Engineer: Which surface does this nanobody cover on its target, ribosomal protein bL9 from Desulfovibrionaceae?

The target: MQIILRADVDTLGRLGEIITVKAGYGRNFLIPQGLAMLATESNKRVFANERKKLQAQRDHLKAAADTLAAKINAAVVAVEVRVGEGDRLYGSVTSADICAALAKIIGEEVDRKLLLLDAPIKALGKYEVAFKLHPDVTATCVVKVYRQGGSAADLDVAEEAAPEAEAPAEAAPEVAPEAAVE

The starting binder, numbered sequentially rather than by an antibody scheme: QVQLQESGGGLVQAGGSLRLSCTASGRTFSGQSMGWFRQAPGKDREFVAAISFSGRTTDNAGSVKGRFTISRDNAKNTVYLQMNSLKPEDTAVYYCAAGSKYRWGGPDAYDYWGQGTQVTVSS

Modelled complex:
Amino acid sequence: MQIILRADVDTLGRLGEIITVKAGYGRNFLIPQGLAMLATESNKRVFANERKKLQAQRDHLKAAADTLAAKINAAVVAVEVRVGEGDRLYGSVTSADICAALAKIIGEEVDRKLLLLDAPIKALGKYEVAFKLHPDVTATCVVKVYRQGGSAADLDVAEEAAPEAEAPAEAAPEVAPEAAVE
Amino acid sequence: QVQLQESGGGLVQAGGSLRLSCTASGRTFSGQSMGWFRQAPGKDREFVAAISFSGRTTDNAGSVKGRFTISRDNAKNTVYLQMNSLKPEDTAVYYCAAGSKYRWGGPDAYDYWGQGTQVTVSS
């Protein structure tokens, strides 16, 4: 089905673009959420009458996203976790955990749906995670997952010049992950 | 699956410079964290440098700090190691490594490794 975008939508297009999408996606997701309208001649005229207002809303949303991105980009989130033998986590660090810790640092809440994390974090270490705040705005922050009773600064020391390659790169699946299948 | 191919190694005189490149290929691949490691004959593999998937954050081993710079071009799925002021002790096989999008740093953060490229620094 052909639709007119009423906002910038990541991976689809920009405000005012006419694009073709699968009918179920347009009818059951984009249109009900106000993100698009059917590309009929009547709706093209409706969009033309609303264009300046929609552009102003888009510009405001992008500016707000840019401001939030600056705060996130400067943040270093530290998450204390419990570990068992061999530094295995008893649980995991989820998007909710990261966002909660981030909110304490930057003083405002960030929707965890904006965090691009495919799976919970299950190991100690340093991480960089991304937030897609707007189709044109992406921010990243550093996440340090450290053991209870330790310090996030220990992660920095463990990486510096330690020549110990712990295991040679050998074979074994390095952290014993199930072999990744693309 | 990710395949890594290093290039740019060779013979250079002490004080010289080289730039190593590592290109990742395979299925759609973007934004993985990347690192460089090296192994001299008779020694364990050691960390050289790492870069986060966005490229905004890097680490260097103390022995190469100020002389080596890691960088990346995500549009080309390529990571670089610029090596300046090379010393004979930098002679090693240099390995490129790739991990998950999120984790970076030490060797246990990396799941995929290249075959290595030889760098030899003569006196």

Analyst: CDR2 and CDR3 cover the target strand carrying Lys126, Tyr127 and Glu128, plus nearby loops. All structures and binding effects here are computed, not measured.

Engineer: Binder Ser54 hydrogen-bonds to target Glu128, Thr57 grazes it, and Trp104 lies against target Lys126 and Tyr127. What is the predicted consequence of S54T/T57S/W104Y?

Analyst: Essentially unaltered binding, so the start remains the parent, the design to beat. Ser57 and Tyr104 engage target Glu128, but the pose shifts and Phe53 and Arg56 lose hydrogen bonds, perhaps cancelling the gain.

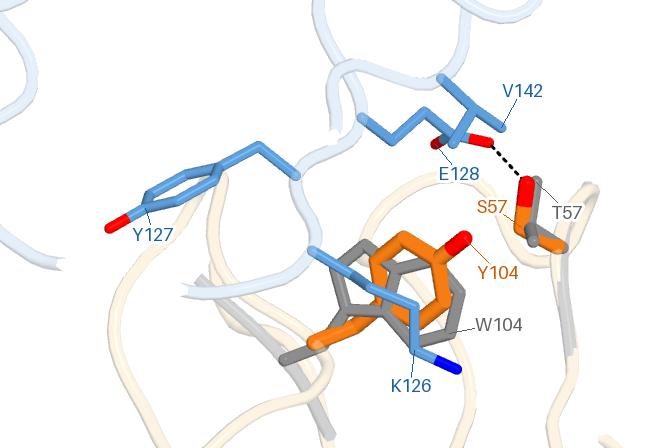
W104Y and T57S near target Lys126, Tyr127 and Glu128, with old side chains gray, new ones orange and target residues blue. These views use one predicted model apiece and draw its polar contacts as dashes; some don't hold up in repeat predictions, and the text doesn't count them.

Engineer: Arg56 bonds to target Asn73 and Thr140, Thr57 is marginal, and Lys101 has no steady partner. Would R56S/T57I/K101Q give me a better binder?

Analyst: No, a far worse one is predicted, with no reliable pose. Serine is probably too short to replace arginine's bonds, though any of these substitutions could contribute.

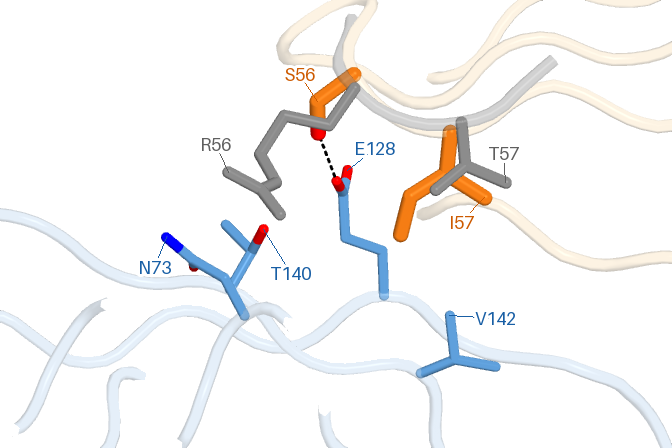
R56S and T57I near target Asn73, Glu128 and Thr140.

Engineer: Phe53 and Thr57 adjoin target Glu128, while Asp59 forms a salt bridge with target Lys126. How does F53Y/T57N/D59L affect binding strength?

Analyst: Predicted strength decreases. Asn57 bonds to target Glu128, but Tyr53 loses the backbone bond there. Uncharged Leu59 cannot keep the salt bridge, a likely cost.

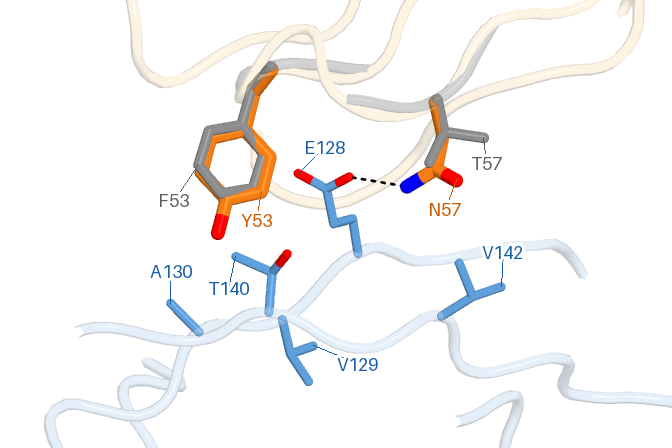
F53Y and T57N near target Glu128 and Val142.

Engineer: In CDR3, Trp104 pairs its backbone with target Lys126, while Gly105 and Pro107 make no lasting contact. What would you anticipate from W104Y/G105L/P107R?

Analyst: A predicted improvement, making this mutant the parent. Tyr104 keeps the pairing, Leu105 extends it and rests against target Lys126, and Arg107 forms a salt bridge with target Asp87. W104Y also appeared in the neutral mutant, so the newly engaged positions plausibly matter more.

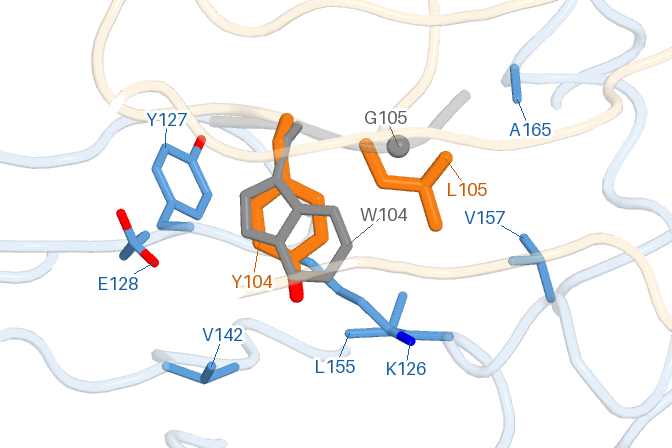
W104Y and G105L near target Lys126, Tyr127 and Glu128.

Engineer: Arg56 holds target Asn73, Tyr104 target Lys126, and Arg107 target Asp87. Is R56G/Y104W/R107P going to bind worse?

Analyst: Yes, far worse in the prediction. All those polar links disappear. The start accommodates Trp104 and Pro107, which casts suspicion on Gly56, although Leu105 now changes their context.

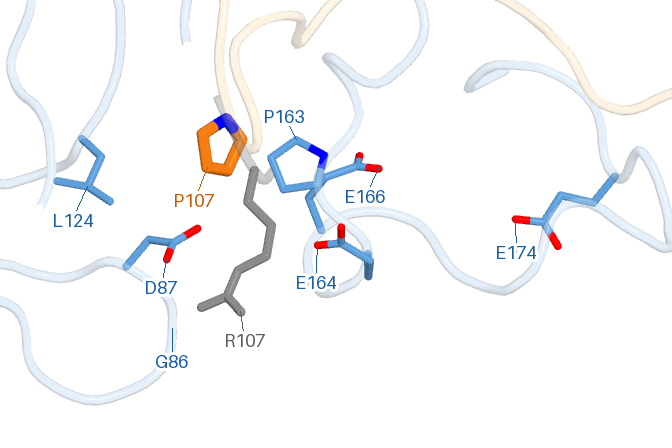
R107P near target Gly86, Asp87 and Leu124.

Engineer: Tyr102 contacts target Leu116 through Asp118, Arg103 lies along target Tyr127, and Tyr110 skims the target's tail. Is Y102S/R103S/Y110S beneficial, detrimental or neutral?

Analyst: Strongly detrimental, as modelled, with no dependable pose. Small serines probably leave the central CDR3 contact surface unfilled.

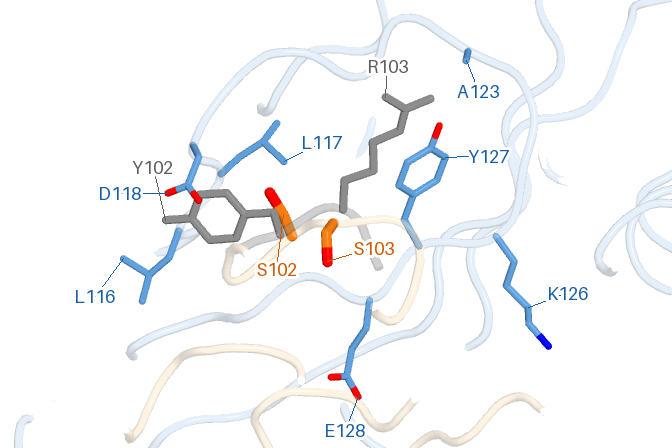
Y102S and R103S near target Leu117, Asp118 and Tyr127.

Engineer: Ser54 bonds to target Glu128, Tyr102 to target Asp118, and Arg107 to target Asp87. What follows from S54N/Y102I/R107K?

Analyst: Greatly reduced predicted binding, and no settled pose. Lysine preserves the charge, so suspicion falls more on isoleucine, which lacks tyrosine's ring and hydroxyl.

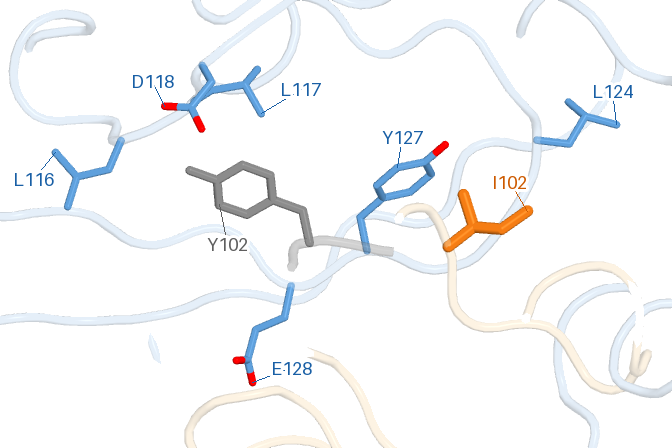
Y102I near target Leu116, Leu117 and Asp118.

Engineer: Tyr102 covers target Leu117, Arg103 bonds to target Leu124's backbone, and Arg107 pairs with target Asp87. Would ordering Y102S/R103F/R107I get me a better binder?

Analyst: No, the prediction is far worse and the placement uncertain. Phenylalanine and isoleucine cannot donate arginine's side-chain hydrogen bonds, which may compound the loss of Tyr102.

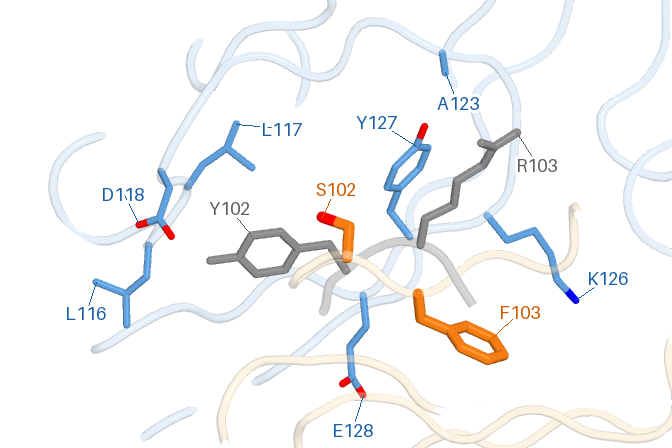
Y102S and R103F near target Leu117 and Tyr127.

Engineer: Gln32 in CDR1 and Ser100 in CDR3 lack steady contacts, while Thr57 now bonds to target Glu128 and touches target Val142. What is the impact of Q32Y/T57S/S100P?

Analyst: Predicted binding strength increases, and this becomes the parent. Ser57 keeps its bonds, while Tyr102 settles against target Leu116 and Val129 but releases target Asp118. Neither Tyr32 nor Pro100 makes steady contact, so the cause is unclear; proline might stiffen CDR3.

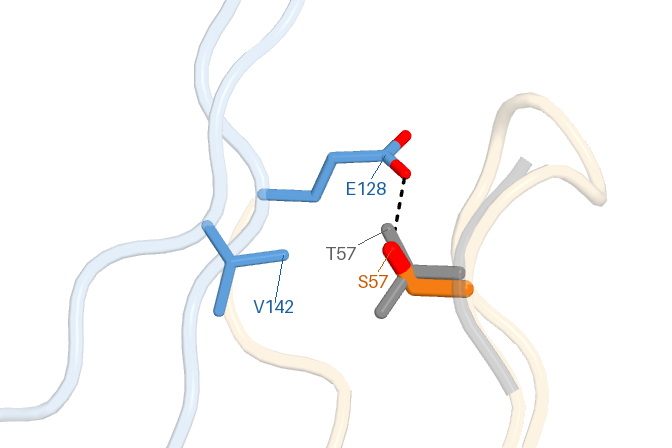
T57S near target Glu128 and Val142.

Engineer: Tyr102, Arg103 and Tyr104 run along target Lys126 through Val129. What would you expect from Y102H/R103Y/Y104E?

Analyst: A steep predicted decline, without a credible pose. Glu104 could be repelled by target Glu128, and the neighbouring substitutions alter the fit too.

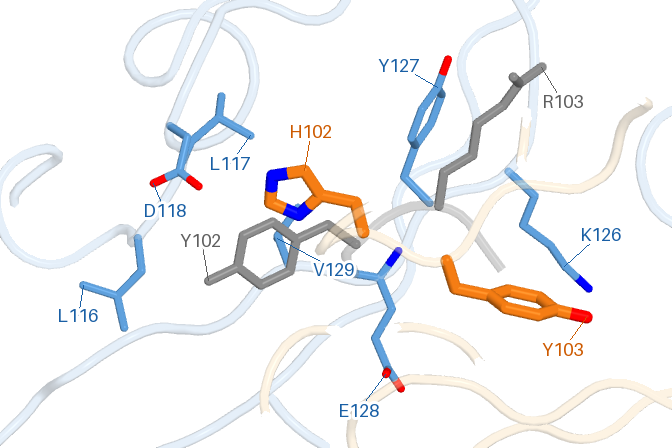
Y102H and R103Y near target Leu117, Tyr127 and Glu128.

Engineer: Arg103 and Tyr104 flank target Tyr127, and Arg107 meets target Asp87. Does R103D/Y104Q/R107D bind worse?

Analyst: Yes, it is predicted to be far worse, with its position unresolved. Reversing both charges likely suits this acidic neighbourhood poorly, and the ring at 104 is gone as well.

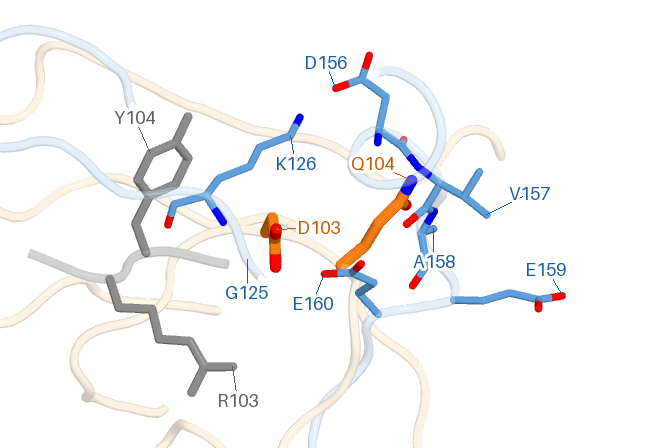
R103D and Y104Q near target Gly125, Lys126 and Asp156.

Engineer: Leu105 pairs with target Lys126, Gly106 brushes target Leu124 and Gly125, and Arg107 bridges to target Asp87. Which label fits L105W/G106P/R107Y?

Analyst: Strongly detrimental, by prediction. Trp105 keeps the pairing and reaches target Leu155, but the salt bridge vanishes and Ser57 lets go of target Glu128. Proline may also distort the loop.

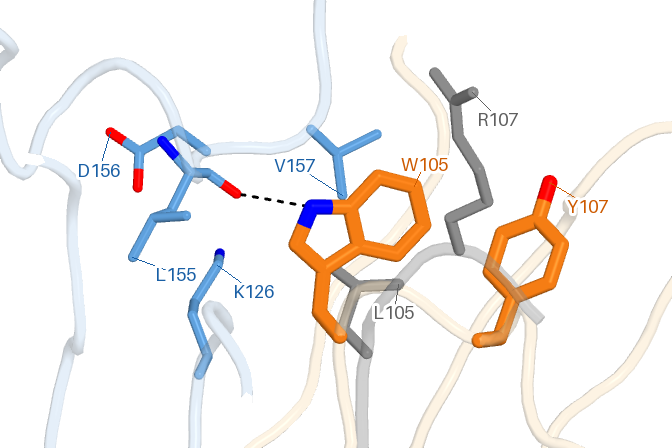
L105W and R107Y near target Lys126 and Leu155.

Engineer: Ser57 bonds to target Glu128, while Gly106 and Asp108 only skim the target. Summarise the consequence of S57Y/G106S/D108E.

Analyst: Reduced predicted binding, in a different pose. Tyr57 trades those bonds for contact with target Val142, and Ser106 and Glu108 find no steady partner. The ring may be too bulky here.

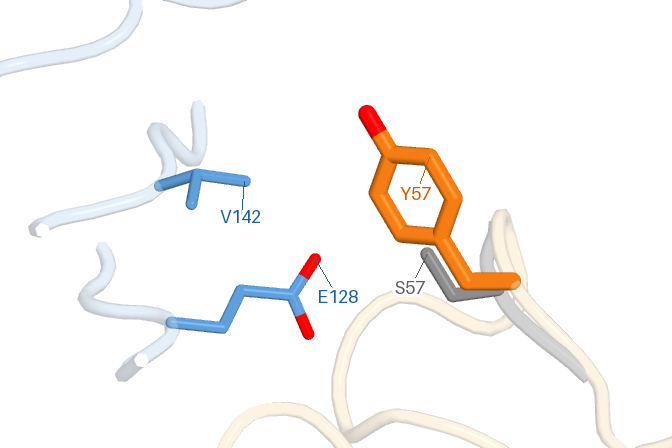
S57Y near target Glu128 and Val142.

Engineer: Tyr104 and Leu105 pair with target Lys126, and Gly106 sits near target Gly125. Would Y104I/L105M/G106A be a better binder?

Analyst: No, a far worse one is expected. Ile104 keeps its backbone bond but misses target Glu128, and Met105 loses its own while reaching target Asp156 and Val157. Every mutant replacing Gly106 declines, so its flexibility may matter.

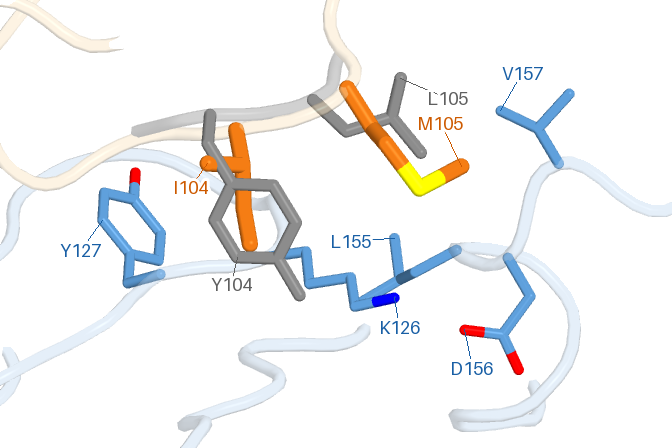
Y104I and L105M near target Lys126, Tyr127 and Val157.

Engineer: Ser52 bonds to target Glu128, Asp59 to target Lys126, and Tyr102 to target Leu116's backbone. How does S52N/D59N/Y102W affect strength?

Analyst: Computed strength falls sharply, and no clear pose emerges. Asn59 removes the salt bridge's charge, and tryptophan may not fit tyrosine's niche.

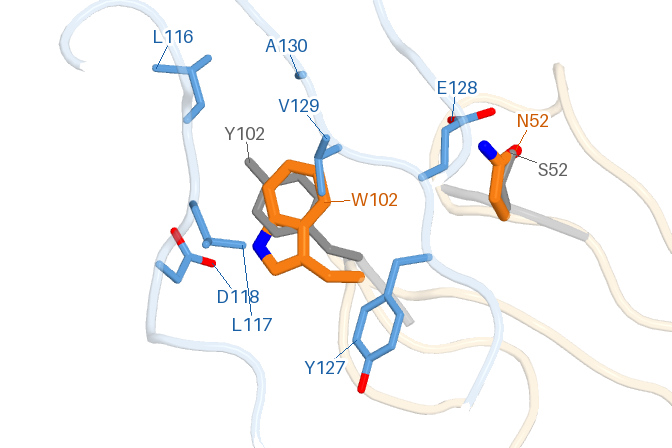
Y102W and S52N near target Leu116, Glu128 and Val129.

Engineer: Ser52, Tyr102 and Tyr104 all touch target Glu128. What do you anticipate from S52R/Y102I/Y104W?

Analyst: A large predicted decline, with no trustworthy pose. Arginine may crowd serine's site despite its complementary charge, and every mutant lacking Tyr102 fares this way.

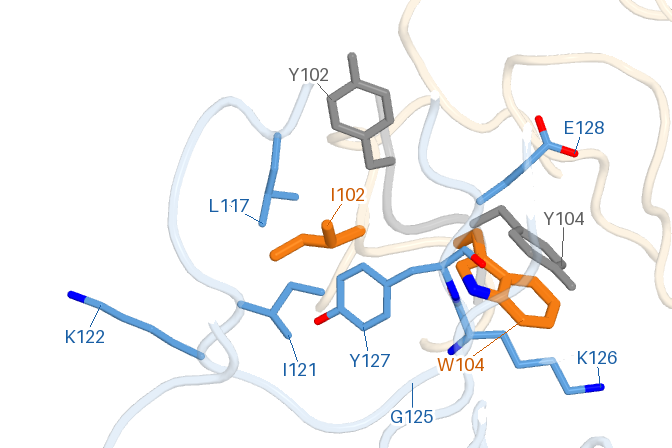
Y102I and Y104W near target Leu117, Tyr127 and Glu128.

Engineer: Phe53 and Tyr104 lean on target Glu128, and Ser57 bonds to it. Will F53Y/S57N/Y104R bind worse?

Analyst: Yes, far worse by prediction, with no convincing placement. Arg104 loses the ring and may repel target Lys126. However, Tyr53 and Asn57 also appear together in an earlier weaker mutant.

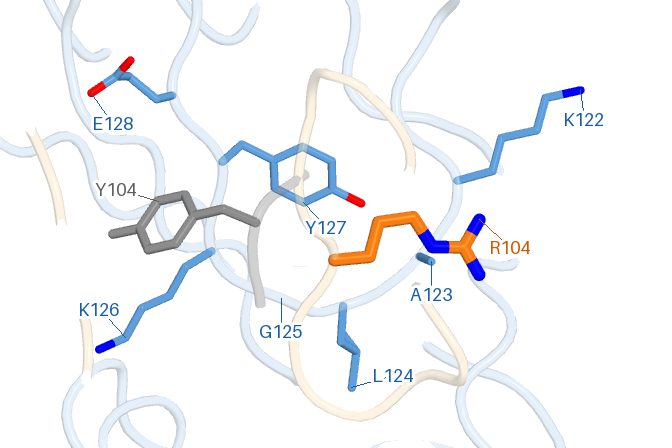
Y104R near target Lys126, Tyr127 and Glu128.

Engineer: Which design comes out best?

Analyst: The one carrying Q32Y/T57S/S100P/W104Y/G105L/P107R. Its predicted binding is far better than the start's, with moderate confidence in the interface.

Its sequence: QVQLQESGGGLVQAGGSLRLSCTASGRTFSGYSMGWFRQAPGKDREFVAAISFSGRSTDNAGSVKGRFTISRDNAKNTVYLQMNSLKPEDTAVYYCAAGPKYRYLGRDAYDYWGQGTQVTVSS

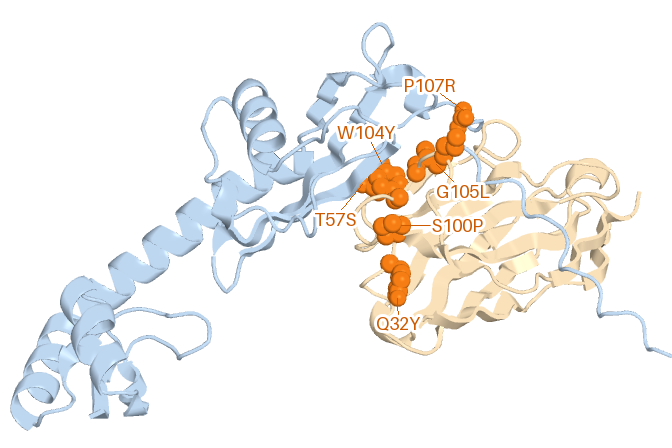
The whole final complex, with the target pale blue, the binder pale orange and changed side chains as orange spheres.

Engineer: What does this target want from a binder?

Analyst: The predictions favor CDR3 backbone pairing with the target strand, supported by tyrosine at 102, arginine at 103, an aromatic at 104, and leucine then glycine at 105 and 106. They favor small hydroxyl side chains at 52, 54 and 57 around target Glu128, Arg56 reaching target Asn73 and Thr140, Asp59 opposite target Lys126, and Arg107 opposite target Asp87.

Substitutions always come in groups, so individual preferences are inferences. With that caveat, the predictions argue against replacing Tyr102, shortening Arg56, crowding the CDR2 serines, charging position 104, or removing either salt bridge.